The target is a DUF1566 domain-containing protein from Dechloromonas sp. TW-R-39-2.

Target sequence: MSNIGIPELSEGERYLGVFSDLSGNLHHTILLSGDNDFAKWSAQMAWAKSIGGDLPTRAELLMAYETLPEAFQKTGYWSNTTHRSESGWAWFQHFGYGTQYYGHKDDELRARAVRRLPIQ

Starting nanobody, numbered sequentially: QVKLEESGGGLVQAGGSLRLSCAASGRTRSIFAMGWFRQTPGKERELVAAIYWGDGDTHYADSVKGRFTISRDNAKSTVYLQMNSLKPEDTAVYYCAAMSPSAPDSYWGPGTQVTVSS

Co-folded model of the target and the binder:
């Protein structure tokens, strides 16, 4: 079986894996360098965009917990995912205990950002 | 910056009941789960019961299901462990724990001794 290959990474980037969207399109997800200090969810969303990326999805954070936990501090990291029924809340991944849960968007958690490359 | 204090431990005869309390103080707003662990000498702490703050979901160790009930009082930042039908093997130090998303580790109380005599 052929390896689809890991795309070229810049210094400080880490490969996270291949994910699909709801239409079945595939992409590589790459963890960007940088680990932003505790801030509110909206600030972390804006920070991730400012460095050319996005906050990870819940699935991407779970993969990071399983395969790259050493790239994170043992604390909560914001995802880009809001709570479906509670508008003031968003999901996080805790890298100490491995728990995903939701927190109030005004709570201050850490963040790392990802970039995504389509697979044609 | 969360401080936990357990109370309600003591000596009880087998078949008896105890109610443990754990009061949280300090920066308690972000706590998303609290629970009880127990430890006997020479063994690792084991989870007894946990409760999640958002949805109130509970989890119990198999050894205590049907006998122990965890509950909370959000107004006082307090969790309780009602322990019924106690057995000598429930003898342990019981520790309260709280989980916060911004903390690197759980907050722990100093523990309270529960001794169940036959």
């Amino acid at each position: 079986m052929s390896n689809i290959g890991i795309p070229e990474l810049s210094e400080g980037e880490r490969y996270l894996g291949v994910f699909s969207d709801l239409s079945g399109n595939l992409h590589h997800t790459i963890l960007l360098s940088g680990d932003n200090d505790f801030a509110k969810w909206s600030a972390q969303m804006a920070w991730a965009k400012s460095i050319g990326g996005d906050l990870p999805t819940r699935a991407e954070l779970l993969m990071a917990y399983e395969t790259l936990p050493e790239a994170f501090q043992k604390t909560g990291y914001w995802s880009n995912t809001t709570h479906r029924s509670e508008s003031g809340w968003a999901w996080f991944q805790h890298f100490g205990y491995g728990t995903q849960y939701y927190g109030h968007k005004d709570d201050e958690l850490r963040a790392r950002a990802v970039r995504r490359l389509p697979i044609q | 910056q969360v401080k936990l204090e357990e109370s309600g431990g003591g000596l009880v005869q087998a078949g008896g009941s105890l109610r443990l309390s754990c009061a949280a103080s300090g920066r308690t707003r972000s706590i998303f789960a609290m629970g009880w662990f127990r430890q006997t000498p020479g063994k690792e702490r084991e989870l007894v019961a946990a409760i999640y703050w958002g949805d109130g979901d509970t989890h119990y160790a198999d050894s205590v299901k049907g006998r122990f009930t965890i509950s909370r009082d959000n107004a006082k930042s307090t969790v309780y462990l009602q322990m019924n039908s106690l057995k000598p093997e429930d003898t342990a130090v019981y520790y309260c724990a709280a989980m916060s998303p911004s903390a690197p580790d759980s907050y722990w109380g100093p523990g309270t001794q529960v001794t169940v005599s036959s």

Every structure and binding outcome here was computed, and none was measured.

## Design 1: P101A

P101A, in the binder's CDR3, was predicted to tighten binding. Like proline, Ala101 rested against target Phe92 and Leu109 and made backbone hydrogen bonds to Thr75 and Gly76. New contacts appeared elsewhere, including backbone bonds to target His94 and Tyr102, so removing the ring may have let the loop settle better. This became the working design.

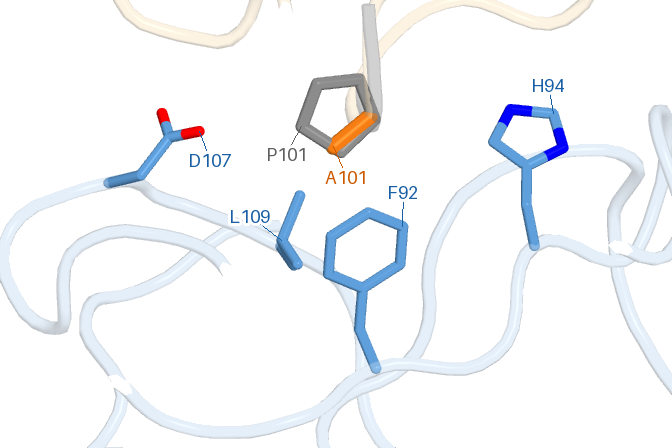
P101A, with the old side chain gray, the new one orange, and target Phe92, His94, Asp107 and Leu109 blue. Here and below, any dashes link polar atoms that lie close in one sampled model; the text goes by what most predictions agree on, which may be fewer bonds.

## Design 2: Y52W+M99L+S106P

With Y52W+M99L+S106P, the modelled interaction got stronger. In CDR2, the larger Trp52 ring reached target Thr99 as well as Tyr101. Leu99 kept methionine's contact with target Tyr97, while Pro106 packed against that tyrosine in place of serine's backbone hydrogen bond. Added packing may have outweighed the loss of backbone bonds to target Thr75, though no single mutation can be credited. All three were carried forward.

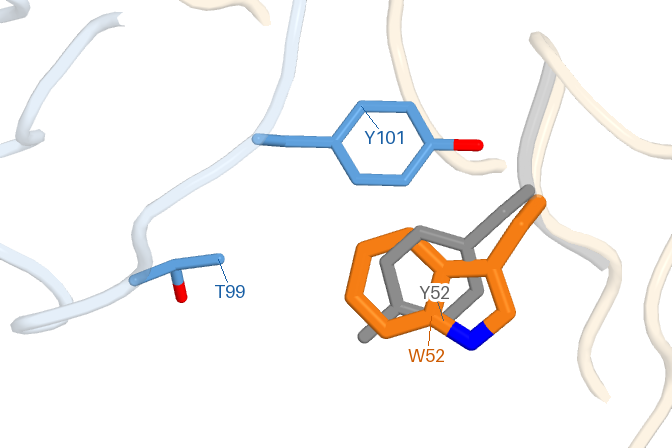
Y52W beside target Thr99 and Tyr101.

## Design 3: L99F

L99F was predicted to be tolerated, leaving affinity about the same. Both side chains lay against target Tyr97, and binder Arg29 picked up contact with target His104. An aromatic ring apparently offered no advantage over an aliphatic chain, and Leu99 stayed.

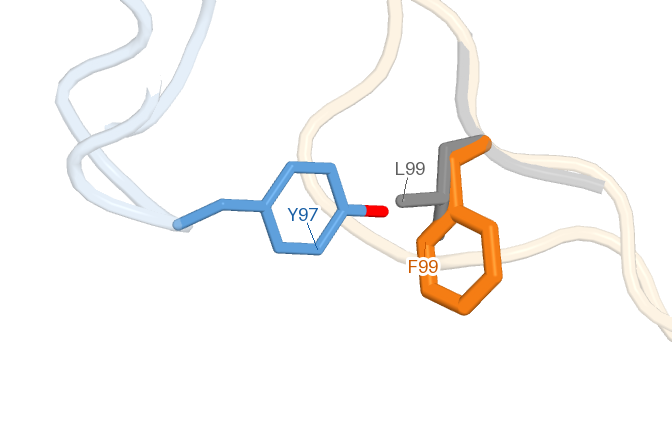
L99F next to target Tyr97.

## Design 4: R29Y+P104M

R29Y+P104M was expected to reduce affinity. In CDR1, Tyr29 spread over target His104, Asp106 and Asp107 but gave up arginine's salt bridge to Asp107. Met104 still touched target Lys74 and added a backbone hydrogen bond to Tyr97. Losing the charge or proline's rigidity may have cost more than these contacts returned, and neither mutation was kept.

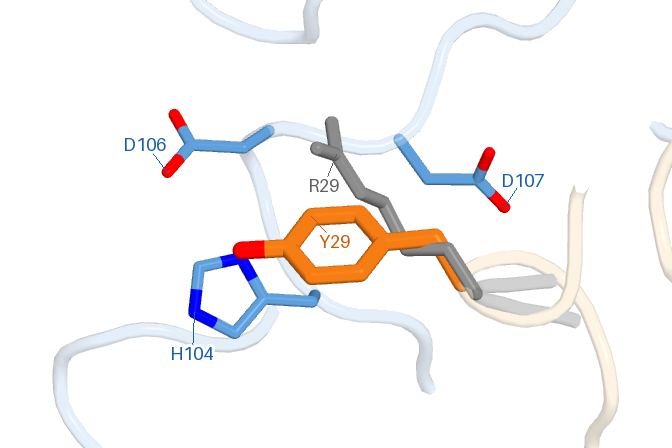
R29Y with target His104, Asp106 and Asp107.

## Design 5: P106Y

P106Y was computed to be unfavorable and was dropped. Tyrosine met target Tyr97 as proline had, and binder Ser102 regained a backbone hydrogen bond to target Thr75. The contacts do not explain the decline, though proline's restraint on the backbone may matter.

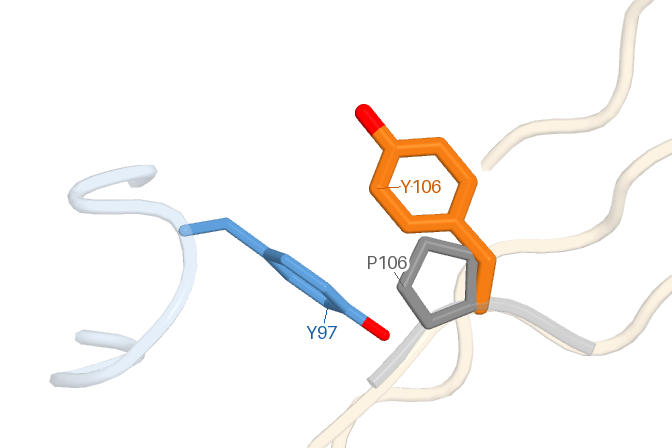
P106Y alongside target Tyr97.

## Design 6: W52V+A103H+P104Q

W52V+A103H+P104Q was predicted to be severely damaging. The small Val52 still touched target Tyr101 but no longer reached Thr99. His103 preserved alanine's backbone bond to target His94, and Gln104 stayed against target Lys74 while adding a backbone bond to Tyr97. Loss of the broad indole ring or of the proline could be responsible. The working design was unchanged.

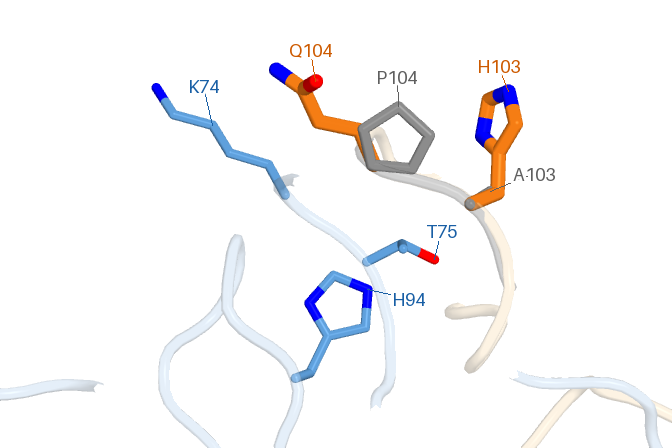
P104Q and A103H near target Lys74, Thr75 and His94.

## Design 7: P104I+P106E

The P104I+P106E design was predicted to bind more weakly and was set aside. The prolines had sat against target Lys74 and Tyr97, respectively, whereas their replacements only grazed the surface. New backbone hydrogen bonds from binder Ser100 and Ser102 apparently could not make up for the looser fit.

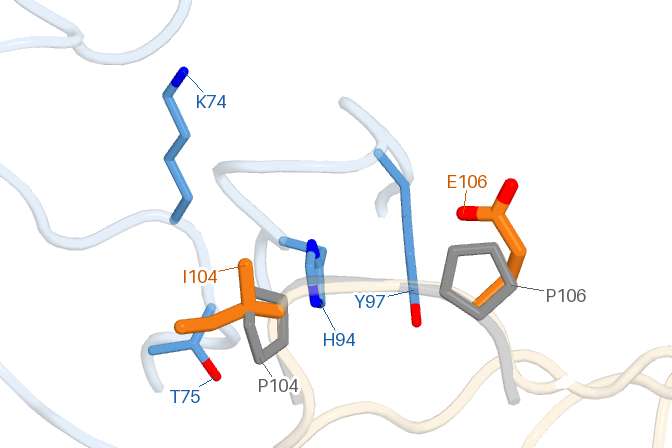
P104I and P106E with target Lys74, Thr75, His94 and Tyr97.

## Design 8: D55Y

D55Y weakened the modelled interaction. Tyr55 leaned on target His83 and Tyr102 and kept the backbone bond to Tyr102, but aspartate's hydrogen bonds to target Tyr101 disappeared. Those polar links seem to be worth more here than added bulk, and Asp55 was retained.

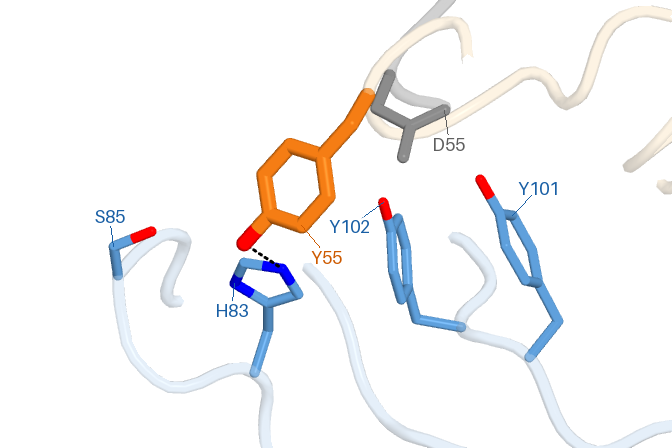
D55Y among target His83, Ser85, Tyr101 and Tyr102.

## Design 9: R29K+S102Q

R29K+S102Q was computed to be roughly neutral. Lys29 stayed against target Asp107 without arginine's salt bridge. Gln102 kept serine's contact with target Phe38 and added a hydrogen bond to the backbone of Glu108. The loss and gain may have cancelled, or both may have been minor. The pair was not adopted.

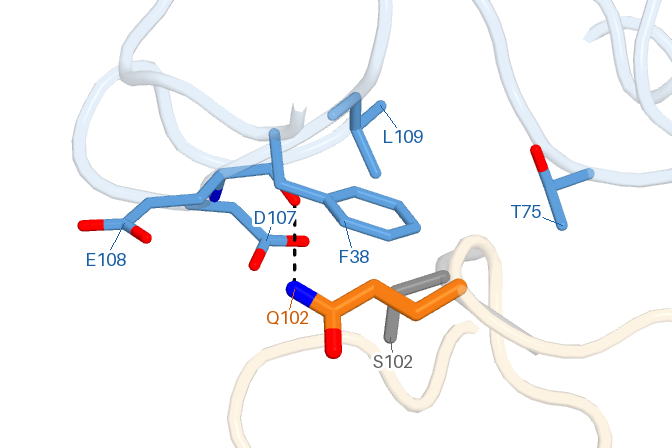
S102Q with target Phe38, Thr75 and Glu108.

## Design 10: F32L

F32L was expected to reduce affinity sharply. In CDR1, Phe32 had spanned target Phe92, Tyr97, Thr99 and Tyr101, while leucine reached only Phe92. Binder Gly54 also lost its backbone bond to target Tyr101. This largely aromatic patch appears to need a broad, flat ring, since hydrophobicity alone was not enough. Phe32 stayed.

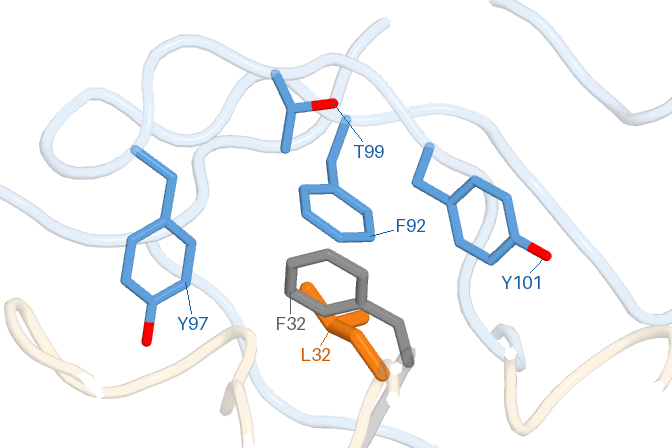
F32L facing target Phe92, Tyr97, Thr99 and Tyr101.

## Design 11: S100R+P106G

With S100R+P106G, the modelled interaction got much weaker. Arg100, like serine, only brushed target His94 and Tyr97. Gly106 traded proline's packing against target Tyr97 for a backbone hydrogen bond, and binder Arg29 and Pro104 lost their packing against target Asp107 and Lys74. Glycine may have loosened the loop, or arginine may have fitted poorly. Both were discarded.

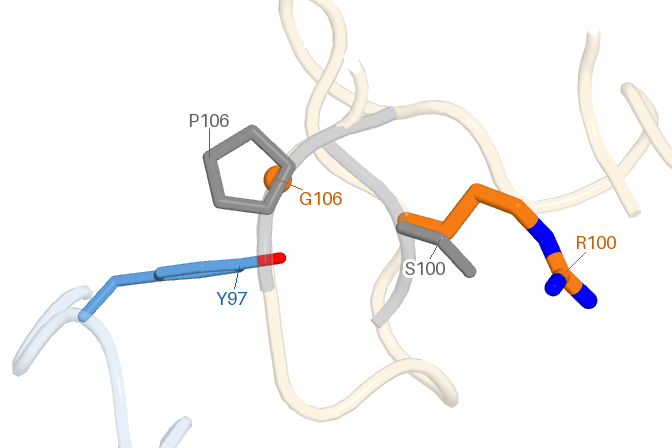
S100R and P106G around target Tyr97.

## Design 12: W53L+G54F

W53L+G54F was expected to enhance affinity. Binder position 53 hardly met target Tyr101 before or after. Phe54 kept glycine's backbone bond to that tyrosine and laid a new ring against target His83, Glu86, Trp89, Tyr101 and Tyr102. Backbone bonds from binder Ala101 and Ser102 to target Thr75 returned, while Asp55 lost its bond to target Tyr102. Covering this aromatic-rich surface plausibly helped, although neither mutation was tried alone. Both entered the working design.

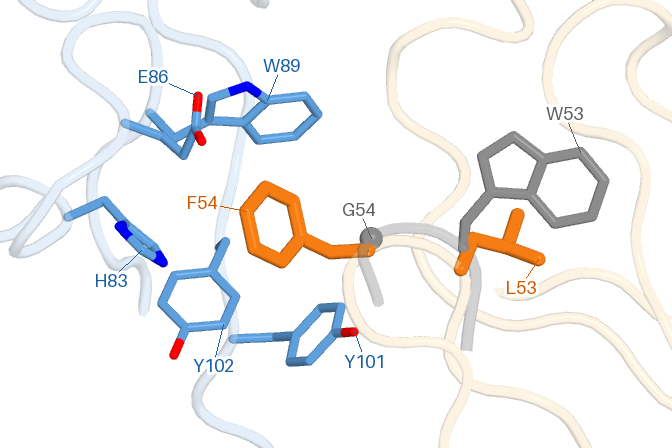
G54F and W53L with target His83, Glu86, Trp89, Tyr101 and Tyr102.

## Design 13: S30Y+D55M+L99F

S30Y+D55M+L99F was computed to be highly unfavorable and was not kept. Where serine had skimmed target Asp107, Tyr30 packed against it and bonded to the Glu108 backbone. Phe99 remained on target Tyr97. Met55 touched target Tyr102 but lost aspartate's side-chain hydrogen bond to Tyr101, and binder Trp52 slipped off target Thr99. The lost bond echoes D55Y and may account for part of the decline.

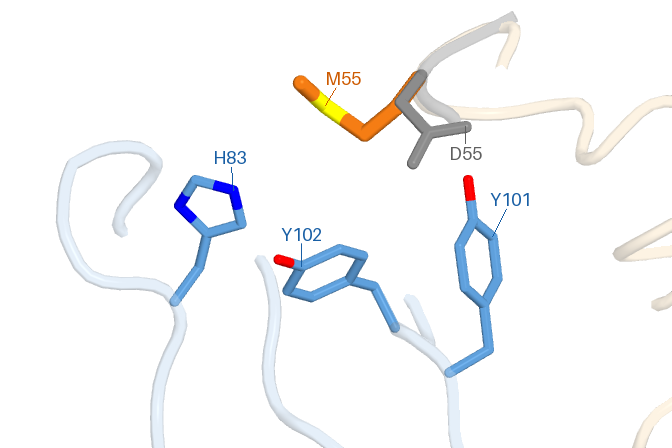
D55M beside target His83, Tyr101 and Tyr102.

## Design 14: R29Q+S30K+F54L

The R29Q+S30K+F54L design was predicted to bind far more weakly. Arg29 had covered target His104, Asp106 and Asp107, whereas glutamine scarcely reached Asp107. Leu54 gained target Gly103 but lost His83 and Glu86. Lys30 made new contacts with target Glu108, apparently too little to offset the reduced coverage. None was carried forward.

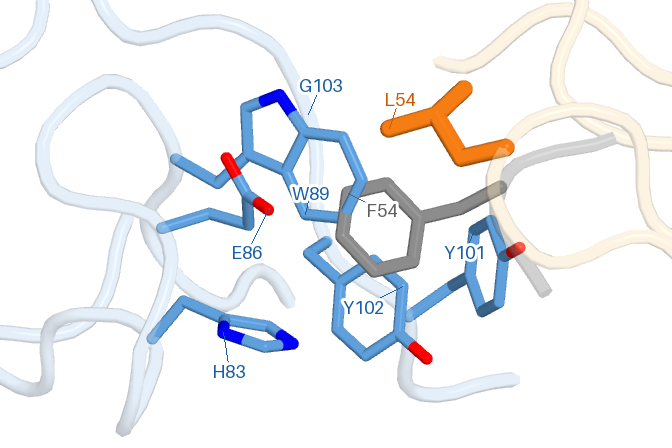
F54L amid target His83, Glu86, Trp89, Tyr101, Tyr102 and Gly103.

## Design 15: F32N+P104R

F32N+P104R was predicted to be very damaging. The small, polar Asn32 held on to target Phe92 and Tyr101 but lost Tyr97 and Thr99. Arg104 replaced proline's packing with a positive charge close to target Lys74. Both lost aromatic contact and charge repulsion probably contributed, and the working design stood.

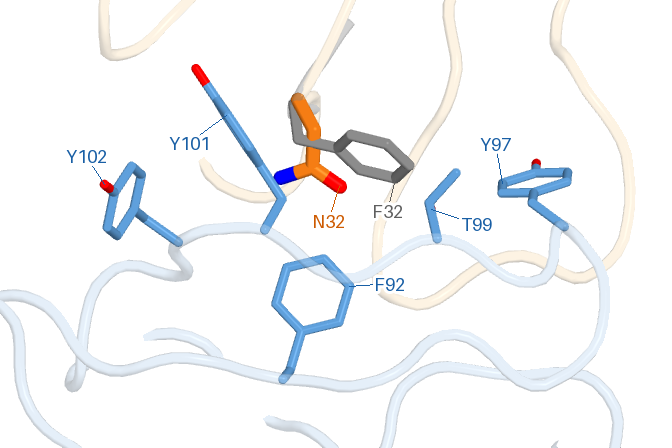
F32N with target Phe92, Tyr97, Thr99 and Tyr101.

## Design 16: S30Y+P106M

S30Y+P106M was expected to lower affinity and was dropped. Unlike serine, Tyr30 engaged target Asp107, Glu108 and Leu109, but Met106 made only glancing contact with target Tyr97, where proline had packed. Binder Arg29 gained a salt bridge to target Asp107 while leaving His104 and Asp106. The result fits a preference for Pro106, though Tyr30 may also have carried a cost.

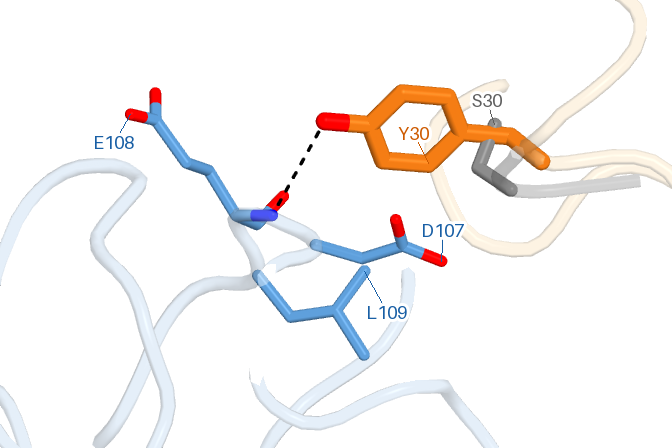
S30Y near target Asp107, Glu108 and Leu109.

## Design 17: L53P+S100P+S102G

L53P+S100P+S102G made the modelled interaction far weaker and was rejected. Binder positions 53 and 100 remained marginal contacts, and Gly102 kept serine's backbone bond to target Thr75. Elsewhere, binder Trp52 lost target Thr99, and Ala101 lost its bond to target Thr75. Contacts at the mutated sites explain little, but proline and glycine may have altered the loops' preferred shapes.

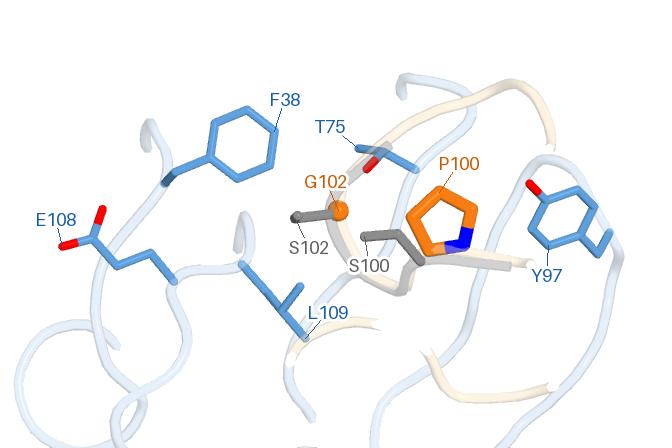
S102G and S100P with target Phe38, Thr75 and Tyr97.

## The final design

Design 12 was the best overall, carrying Y52W+W53L+G54F+M99L+P101A+S106P. It was predicted to bind far more tightly than the starting nanobody, and its interface was modelled with confidence.

Final sequence: QVKLEESGGGLVQAGGSLRLSCAASGRTRSIFAMGWFRQTPGKERELVAAIWLFDGDTHYADSVKGRFTISRDNAKSTVYLQMNSLKPEDTAVYYCAALSASAPDPYWGPGTQVTVSS

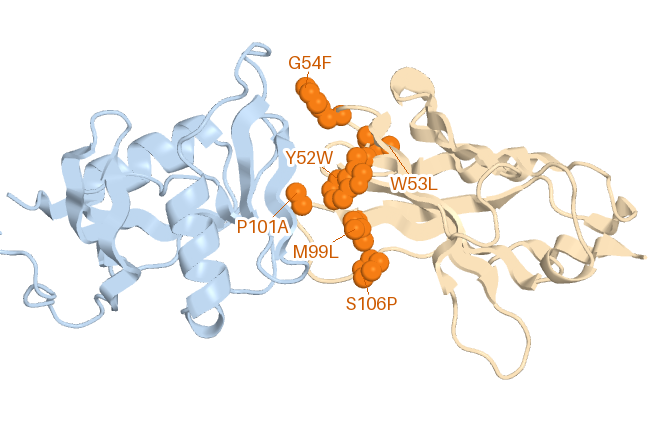
The final complex, with the target pale blue, the binder pale orange and side chains that differ from the start as orange spheres.

## What this target wants

The predictions favor broad rings against the target's aromatic surface: binder Phe32 across target Phe92, Tyr97, Thr99 and Tyr101, binder Trp52 on target Thr99 and Tyr101, and binder Phe54 on the patch around target Trp89. Only Phe32 was tested in isolation. Beside them, they favor binder Asp55 for its hydrogen bonds to target Tyr101.

In CDR3, they favor a small Ala101 within a stretch whose backbone bonds to target Thr75, Gly76 and His94. Binder position 99 accepts leucine or phenylalanine. Proline is preferred at binder position 106, against target Tyr97, and probably at 104, against target Lys74, although that position never changed alone.

The predictions argue against shrinking the aromatic side chains, replacing Asp55 with a bulky hydrophobic residue, removing those prolines or placing positive charge beside target Lys74. Extra contacts from binder position 30 never accompanied an improvement, a reminder that more contacts need not mean tighter predicted binding.